User: The target is an HTH cro/C1-type domain-containing protein from Lactobacillales: MSRIQECLIDYINNTDRTIHQISQESKINHSQLYRVASGERKNLGLQASFRLADALGVEINELREDEKDESRQ

The starting minibinder is: GKKEEEVEVDLEDAKDLVSFFRTLPRDENGEIVLTKSQAIDALYFIRYSNGPGSEKVRLKFPPVSKEDIENGDVEVAQKFVQQLIEVVQ

Modelled complex:
């Protein structure tokens, strides 16, 4: 499970927040958030990552992968 | 009367939603167990059914009211998610 996936899943499990609400607060399309939640998408762009961290109430470093990249692999 | 309307949603958006909802547990009847928040999310998806993708998924479903969405009507949401899963994969 990716770090961004873990953070998102942990947040929605520990709050009554919806993916729709997170989408509105972070300006990230809800479809992309579903891909994060399912593990299909393992990273976001830099600005989207900052907005997601703000919406989840975590520091950006909490979303960092150990392999560290939204690389083109 | 009581009638279902044709709901047409973007295939790619439906796949993304289904990919997550497939990970959820099922009850003794084989139905996906949704939290209230997940029910709300599923019902919001119905209201965004006009995706721009090249492929659509169609299904018949009763109109979803704003109250259904706000209350997170789990039964309505379960029916929608199950139908969507079947038509997507």
């Amino acid at each position: 499970m990716s770090r961004i996936q873990e953070c998102l899943i942990d947040y929605i499990n520990n709050t009554d927040r919806t993916i729709h609400q997170i989408s509105q607060e972070s300006k990230i399309n809800h479809s992309q958030l579903y891909r994060v939640a399912s593990g299909e998408r393992k990273n976001l762009g830099l600005q989207a990552s900052f907005r997601l961290a703000d919406a989840l109430g975590v520091e950006i470093n909490e979303l960092r992968e150990d392999e560290k990249d939204e690389s083109r692999q | 009367g009581k009638k279902e309307e044709e709901v047409e949603v973007d295939l790619e958006d439906a796949k993304d939603l289904v990919s997550f909802f497939r990970t959820l547990p099922r009850d003794e009847n084989g139905e996906i167990v949704l939290t209230k928040s997940q029910a709300i999310d599923a019902l919001y998806f119905i209201r965004y059914s006009n995706g721009p993708g090249s492929e659509k998924v169609r299904l018949k479903f009763p109109p979803v009211s704003k109250e259904d969405i706000e209350n997170g009507d789990v039964e309505v949401a379960q029916k929608f998610v199950q139908q969507l899963i079947e038509v997507v994969q």

Where do they meet?

Reply: All structures and binding changes here are computed, not measured in experiments. On the binder's first helix, D13 and D16 hydrogen-bond to target S31, L17 and F21 rest against target Y34, and F20 lies among target I9, I12, Y34 and A37. On the second, S37, I40, D41 and Y44 meet the target stretch from D16 to H20.

User: Binder S19, in the first helix, grazes target S38 and E40. What does S19A do?

Reply: It is predicted to bind better and becomes the current lead. A19 only brushes target S38, while binder Y44 gains a hydrogen bond to target H20. Alanine's preference for helices may help.

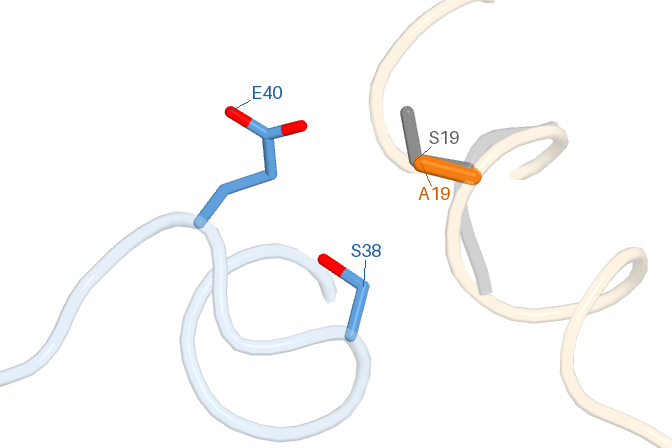
S19A beside target S38 and E40, with the old side chain gray, the new one orange and target residues blue. These views use one predicted model apiece and draw its polar contacts as dashes; only those that persist from model to model count as bonds in the text.

User: In the current lead, F20 contacts target I12, Y34 and A37. What about F20L?

Reply: This is computed to be strongly unfavorable, with no reliable binding pose. Leucine is also hydrophobic, but probably cannot fill this patch as the broad ring does. F20 stays.

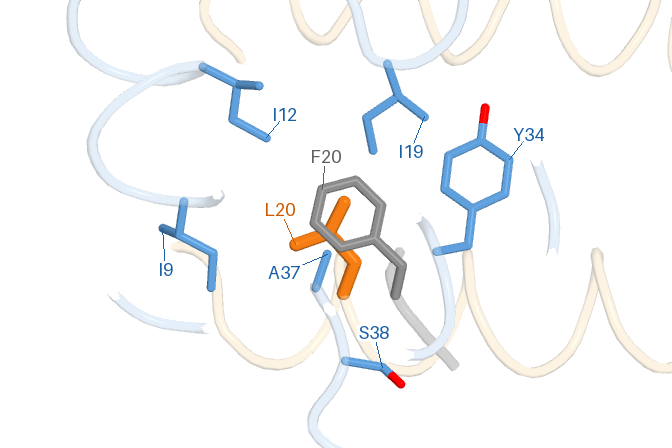
F20L among target I9, I12, I19, Y34, A37 and S38.

User: Binder D41 touches target T18 and I19 and hydrogen-bonds to the backbone of target I19 and H20. How does D41E fare?

Reply: It is predicted to bind far worse and is dropped. Its placement is uncertain. The charge is unchanged, so the extra methylene may push the carboxylate out of register with the target backbone.

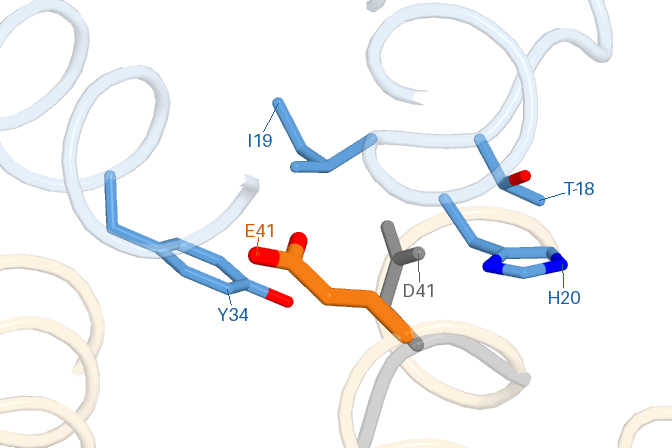
D41E laid onto the earlier pose, near target T18, I19, H20 and Y34.

User: Binder D16 bonds to target S31 and leans on target R35, while Y48, in the second helix, has no stable contact. What about D16A+Y48D?

Reply: The modelled interaction gets stronger, and both edits enter the current lead. A16 sits against target S31 and R35, and D48 hydrogen-bonds to target H20 and touches target H30. Binder D13 and F45 gain packing against target S31 and H30 respectively, while Y44 loses its hydrogen bond. Removing a negative charge that started near target E40 may help, as may the new bond, but the edits are not separated.

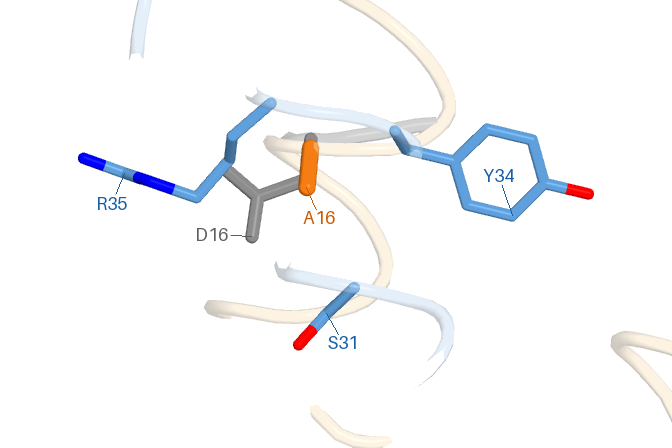
D16A beside target S31, Y34 and R35.

User: What if D41K replaces the aspartate holding the backbone of target I19 and H20?

Reply: That is predicted to be highly deleterious, so D41 remains. No dependable pose emerges, plausibly because lysine cannot accept hydrogen bonds from backbone NH groups.

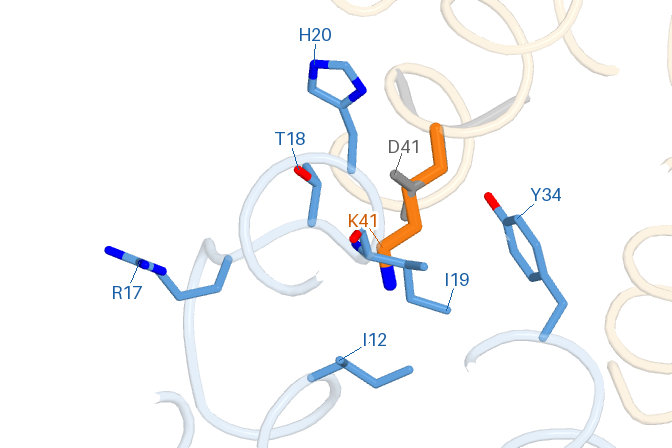
D41K overlaid on the earlier pose, with target residues including T18, I19 and H20.

User: F45, in the binder's second helix, now touches target H30. And F45W?

Reply: Predicted binding is much worse, and F45 is kept. W45 reaches both target H30 and Y34, so the contacts alone do not explain the loss. The larger ring may fit awkwardly.

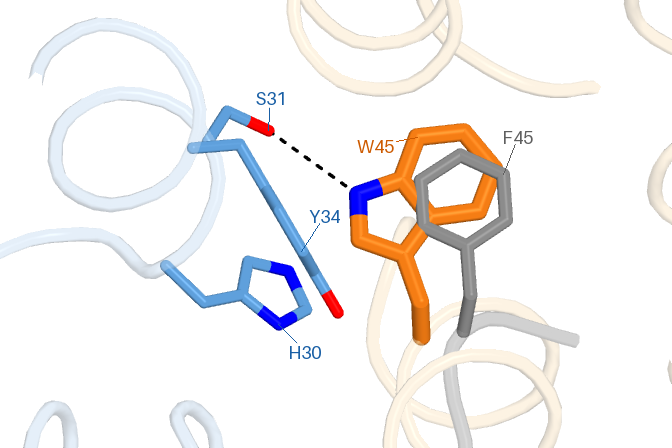
F45W near target H30, S31 and Y34.

User: D13T+D41F changes the binder residues bonded to target S31 and to the target backbone at I19 and H20. What happens?

Reply: The pair is computed to be very unfavorable and is discarded. The binder cannot be placed reliably. Phenylalanine cannot make aspartate's hydrogen bonds, though D13T may contribute too.

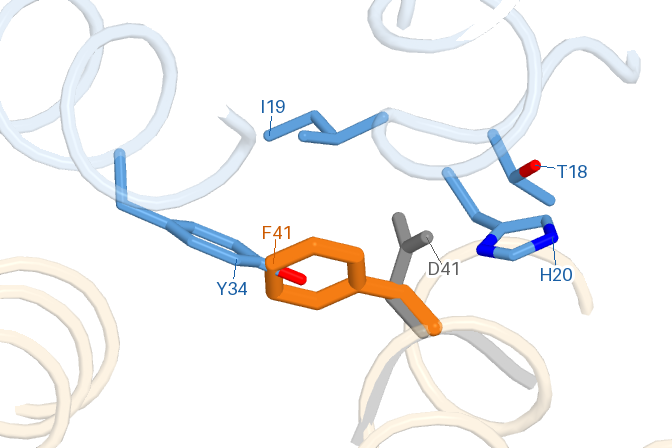
D41F laid onto the earlier pose, beside target T18, I19, H20 and Y34.

User: Binder D48 bonds to target H20 and touches target H30. What does D48M do?

Reply: It is predicted to be neutral, and the current lead keeps D48. M48 still lies against target H30 without the hydrogen bond, suggesting that the bond is dispensable or that packing compensates.

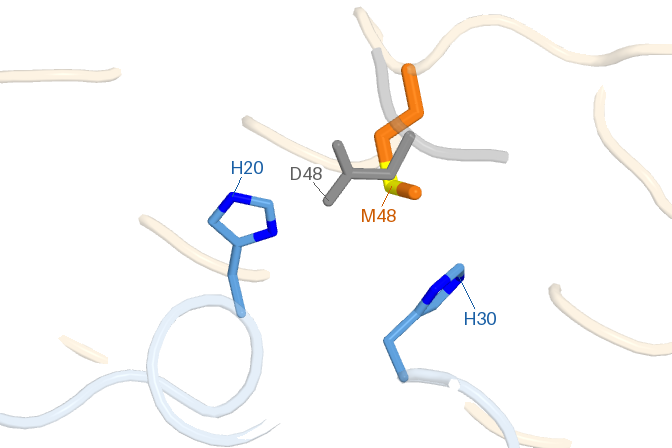
D48M with target H20 and H30.

User: What about D41N, putting an amide against the backbone of target I19 and H20?

Reply: The modelled interaction gets far weaker, with no trustworthy pose, and the edit is dropped. Asparagine is about the size of aspartate, so the charged carboxylate probably matters as well as length.

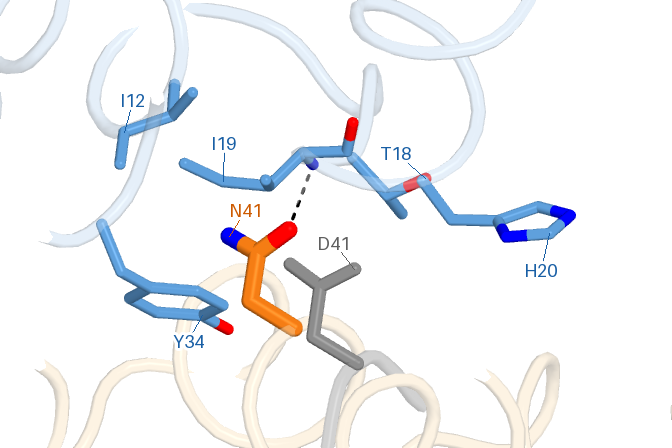
D41N near target I12, T18, I19, H20 and Y34.

User: D41W+D48S replaces both binder aspartates that bond to target H20, at its backbone and side chain. How does it do?

Reply: This variant is predicted to bind much worse and is set aside. Its contacts are uncertain. Tryptophan seems too bulky for the place D41 occupies, but the share of D48S is unknown.

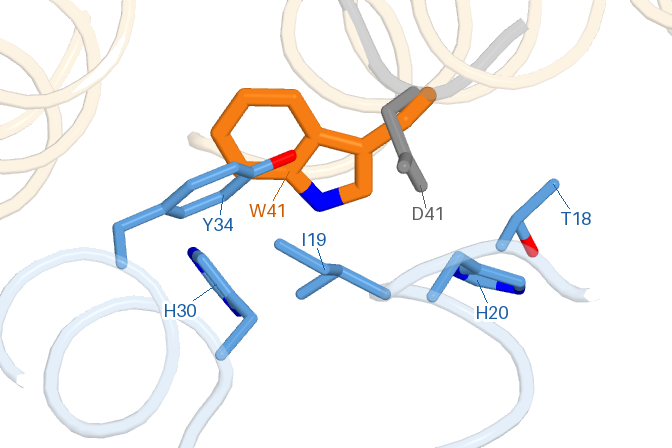
D41W superposed on the earlier pose, with target T18, I19, H20, H30 and Y34.

User: Binder A16 touches target S31 and R35, and F20 touches target I12, Y34 and A37. What about A16I+F20Y?

Reply: Together they are computed to be unfavorable, and neither is kept. I16 adds contact with target Y34, and Y20 trades target I12 for I19. Binder D13 and F45 lose their packing on target S31 and H30, so the added bulk may shift the binder.

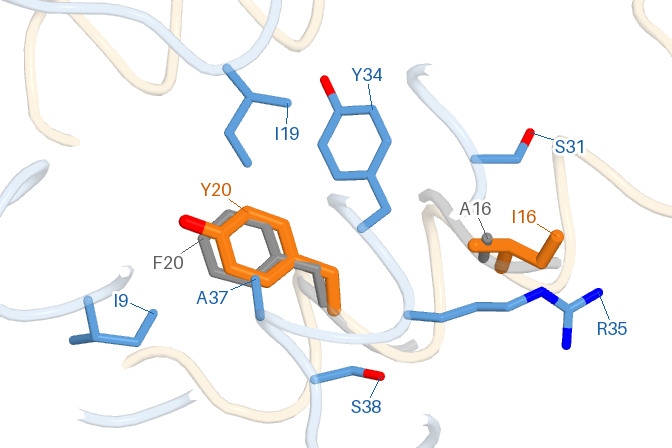
A16I+F20Y among target residues including I19, S31, Y34, R35 and A37.

User: And A16R+D48Y, changing the alanine against target S31 and R35 and the aspartate against target H20 and H30?

Reply: It is predicted to be severely deleterious, leaving the current lead unchanged. No convincing pose is found. Earlier designs accommodate Y48, so crowding or repulsion between R16 and target R35 is plausible, though not isolated here.

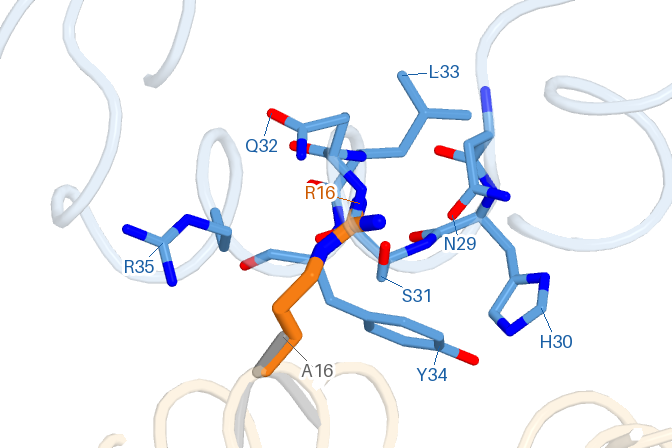
A16R laid onto the earlier pose, along target N29 to R35.

User: Binder S37 hydrogen-bonds to the backbone of target D16. What does S37N do?

Reply: The edit is predicted to be beneficial and joins the current lead. N37 rests against target T18 in place of that bond. Its longer side chain may reach this target loop more comfortably.

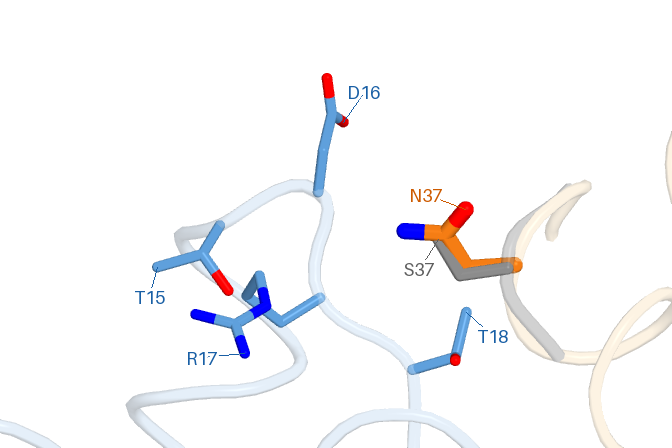
S37N beside target T15, D16, R17 and T18.

User: Binder N37 and D41 both touch target T18, and D41 holds the adjoining backbone. What about N37G+D41A?

Reply: Modelled binding gets much weaker, and both edits are rejected. The pose is unresolved. The pair removes side chains that meet this stretch, and glycine may also loosen the helix.

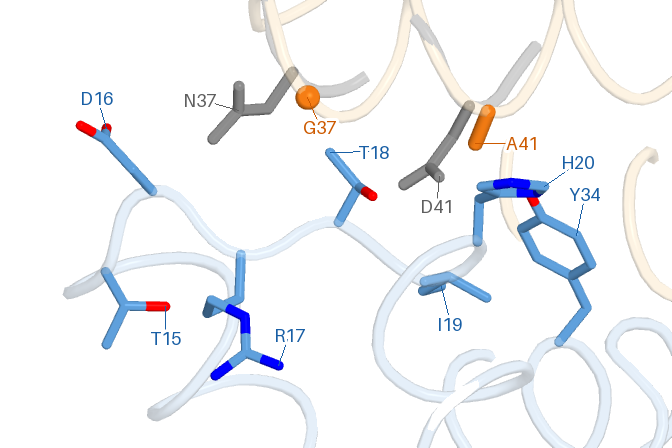
N37G+D41A overlaid on the earlier pose, with target T15 to H20 and Y34.

User: L59, in the binder's second strand, has no lasting target contact. And L59I?

Reply: Predicted binding is about the same, so L59 stays. I59 makes no stable contact either, which likely explains the indifference.

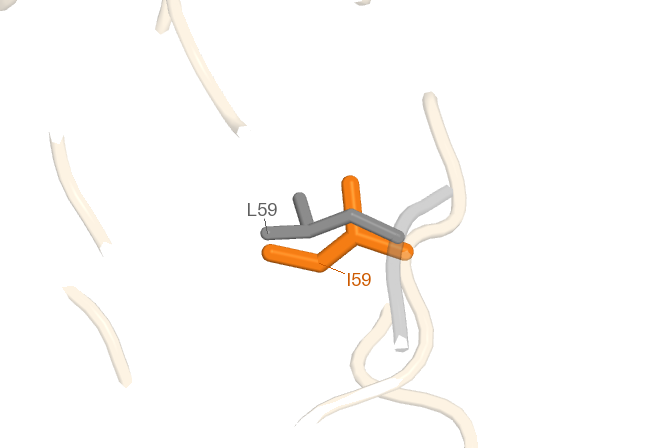
L59I, with no target residue close enough to draw.

User: Binder S49, in a loop, just brushes target H30. How does S49N fare?

Reply: It is predicted to bind worse and is not kept. N49 has no consistent target contact, but losing so faint a touch hardly explains the result.

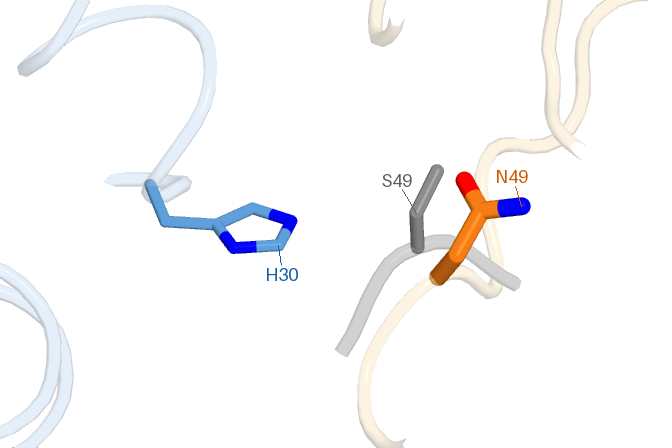
S49N near target H30.

User: Binder D13 now touches target H30 and S31, bonding to the latter, while V74, in the fourth helix, has no stable contact. What about D13E+V74E?

Reply: The pair is computed to be favorable and becomes the current lead. E13 touches both target residues but hydrogen-bonds to H30, and binder A19 loses a contact with target E40. E74 does not engage the target. The longer reach of E13 may help, though an indirect effect of V74E cannot be excluded.

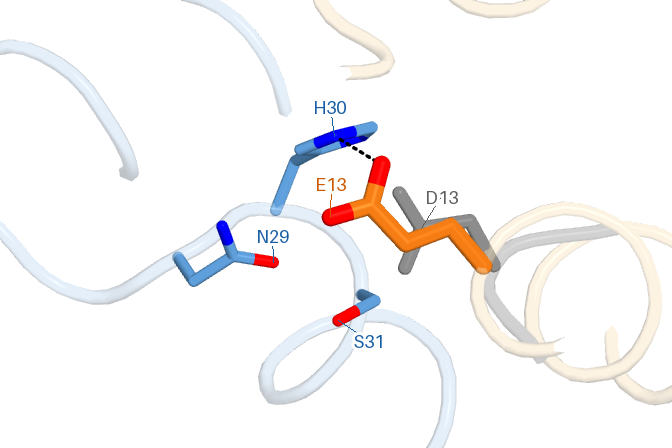
D13E beside target N29, H30 and S31.

User: Which design is best overall?

Reply: The one carrying D13E+D16A+S19A+S37N+Y48D+V74E, which has a confidently modelled interface and is predicted to bind far better than the start: GKKEEEVEVDLEEAKALVAFFRTLPRDENGEIVLTKNQAIDALYFIRDSNGPGSEKVRLKFPPVSKEDIENGDEEVAQKFVQQLIEVVQ

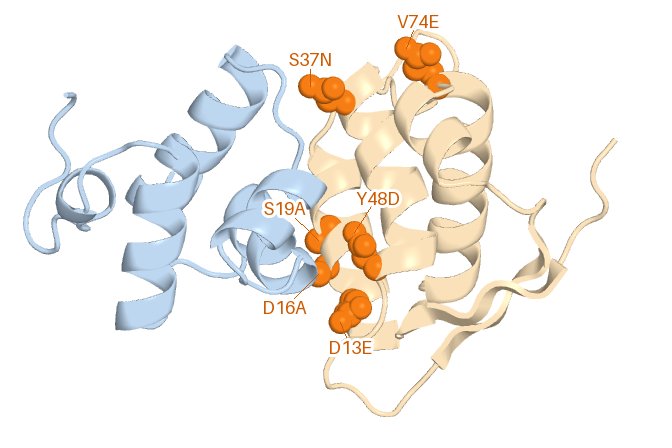
The final complex, with the target pale blue, the binder pale orange and side chains that differ from the start as orange spheres.

User: What does this target want from a binder?

Reply: Above all, the predictions favor aspartate at binder position 41, bonded to the backbone of target I19 and H20, and phenylalanine at 20, against target Y34, A37 and S38 in the final model. Binder L17, I40 and Y44 add packing on target Y34, T18 and H20 respectively.

They also favor alanine at 19 and asparagine at 37, which in the final model touches target T18 and hydrogen-bonds to target D16. Binder E13, F45 and D48 gather around target H30, and A16 fits against target S31 and R35. The support for E13, A16 and D48 comes from paired edits, and methionine serves about equally at 48.

The predictions argue against replacing D41, even with glutamate or asparagine, and against leucine at 20, tryptophan at 45 and asparagine at 49. More tentatively, they disfavor bulky residues at 16 and tyrosine at 20.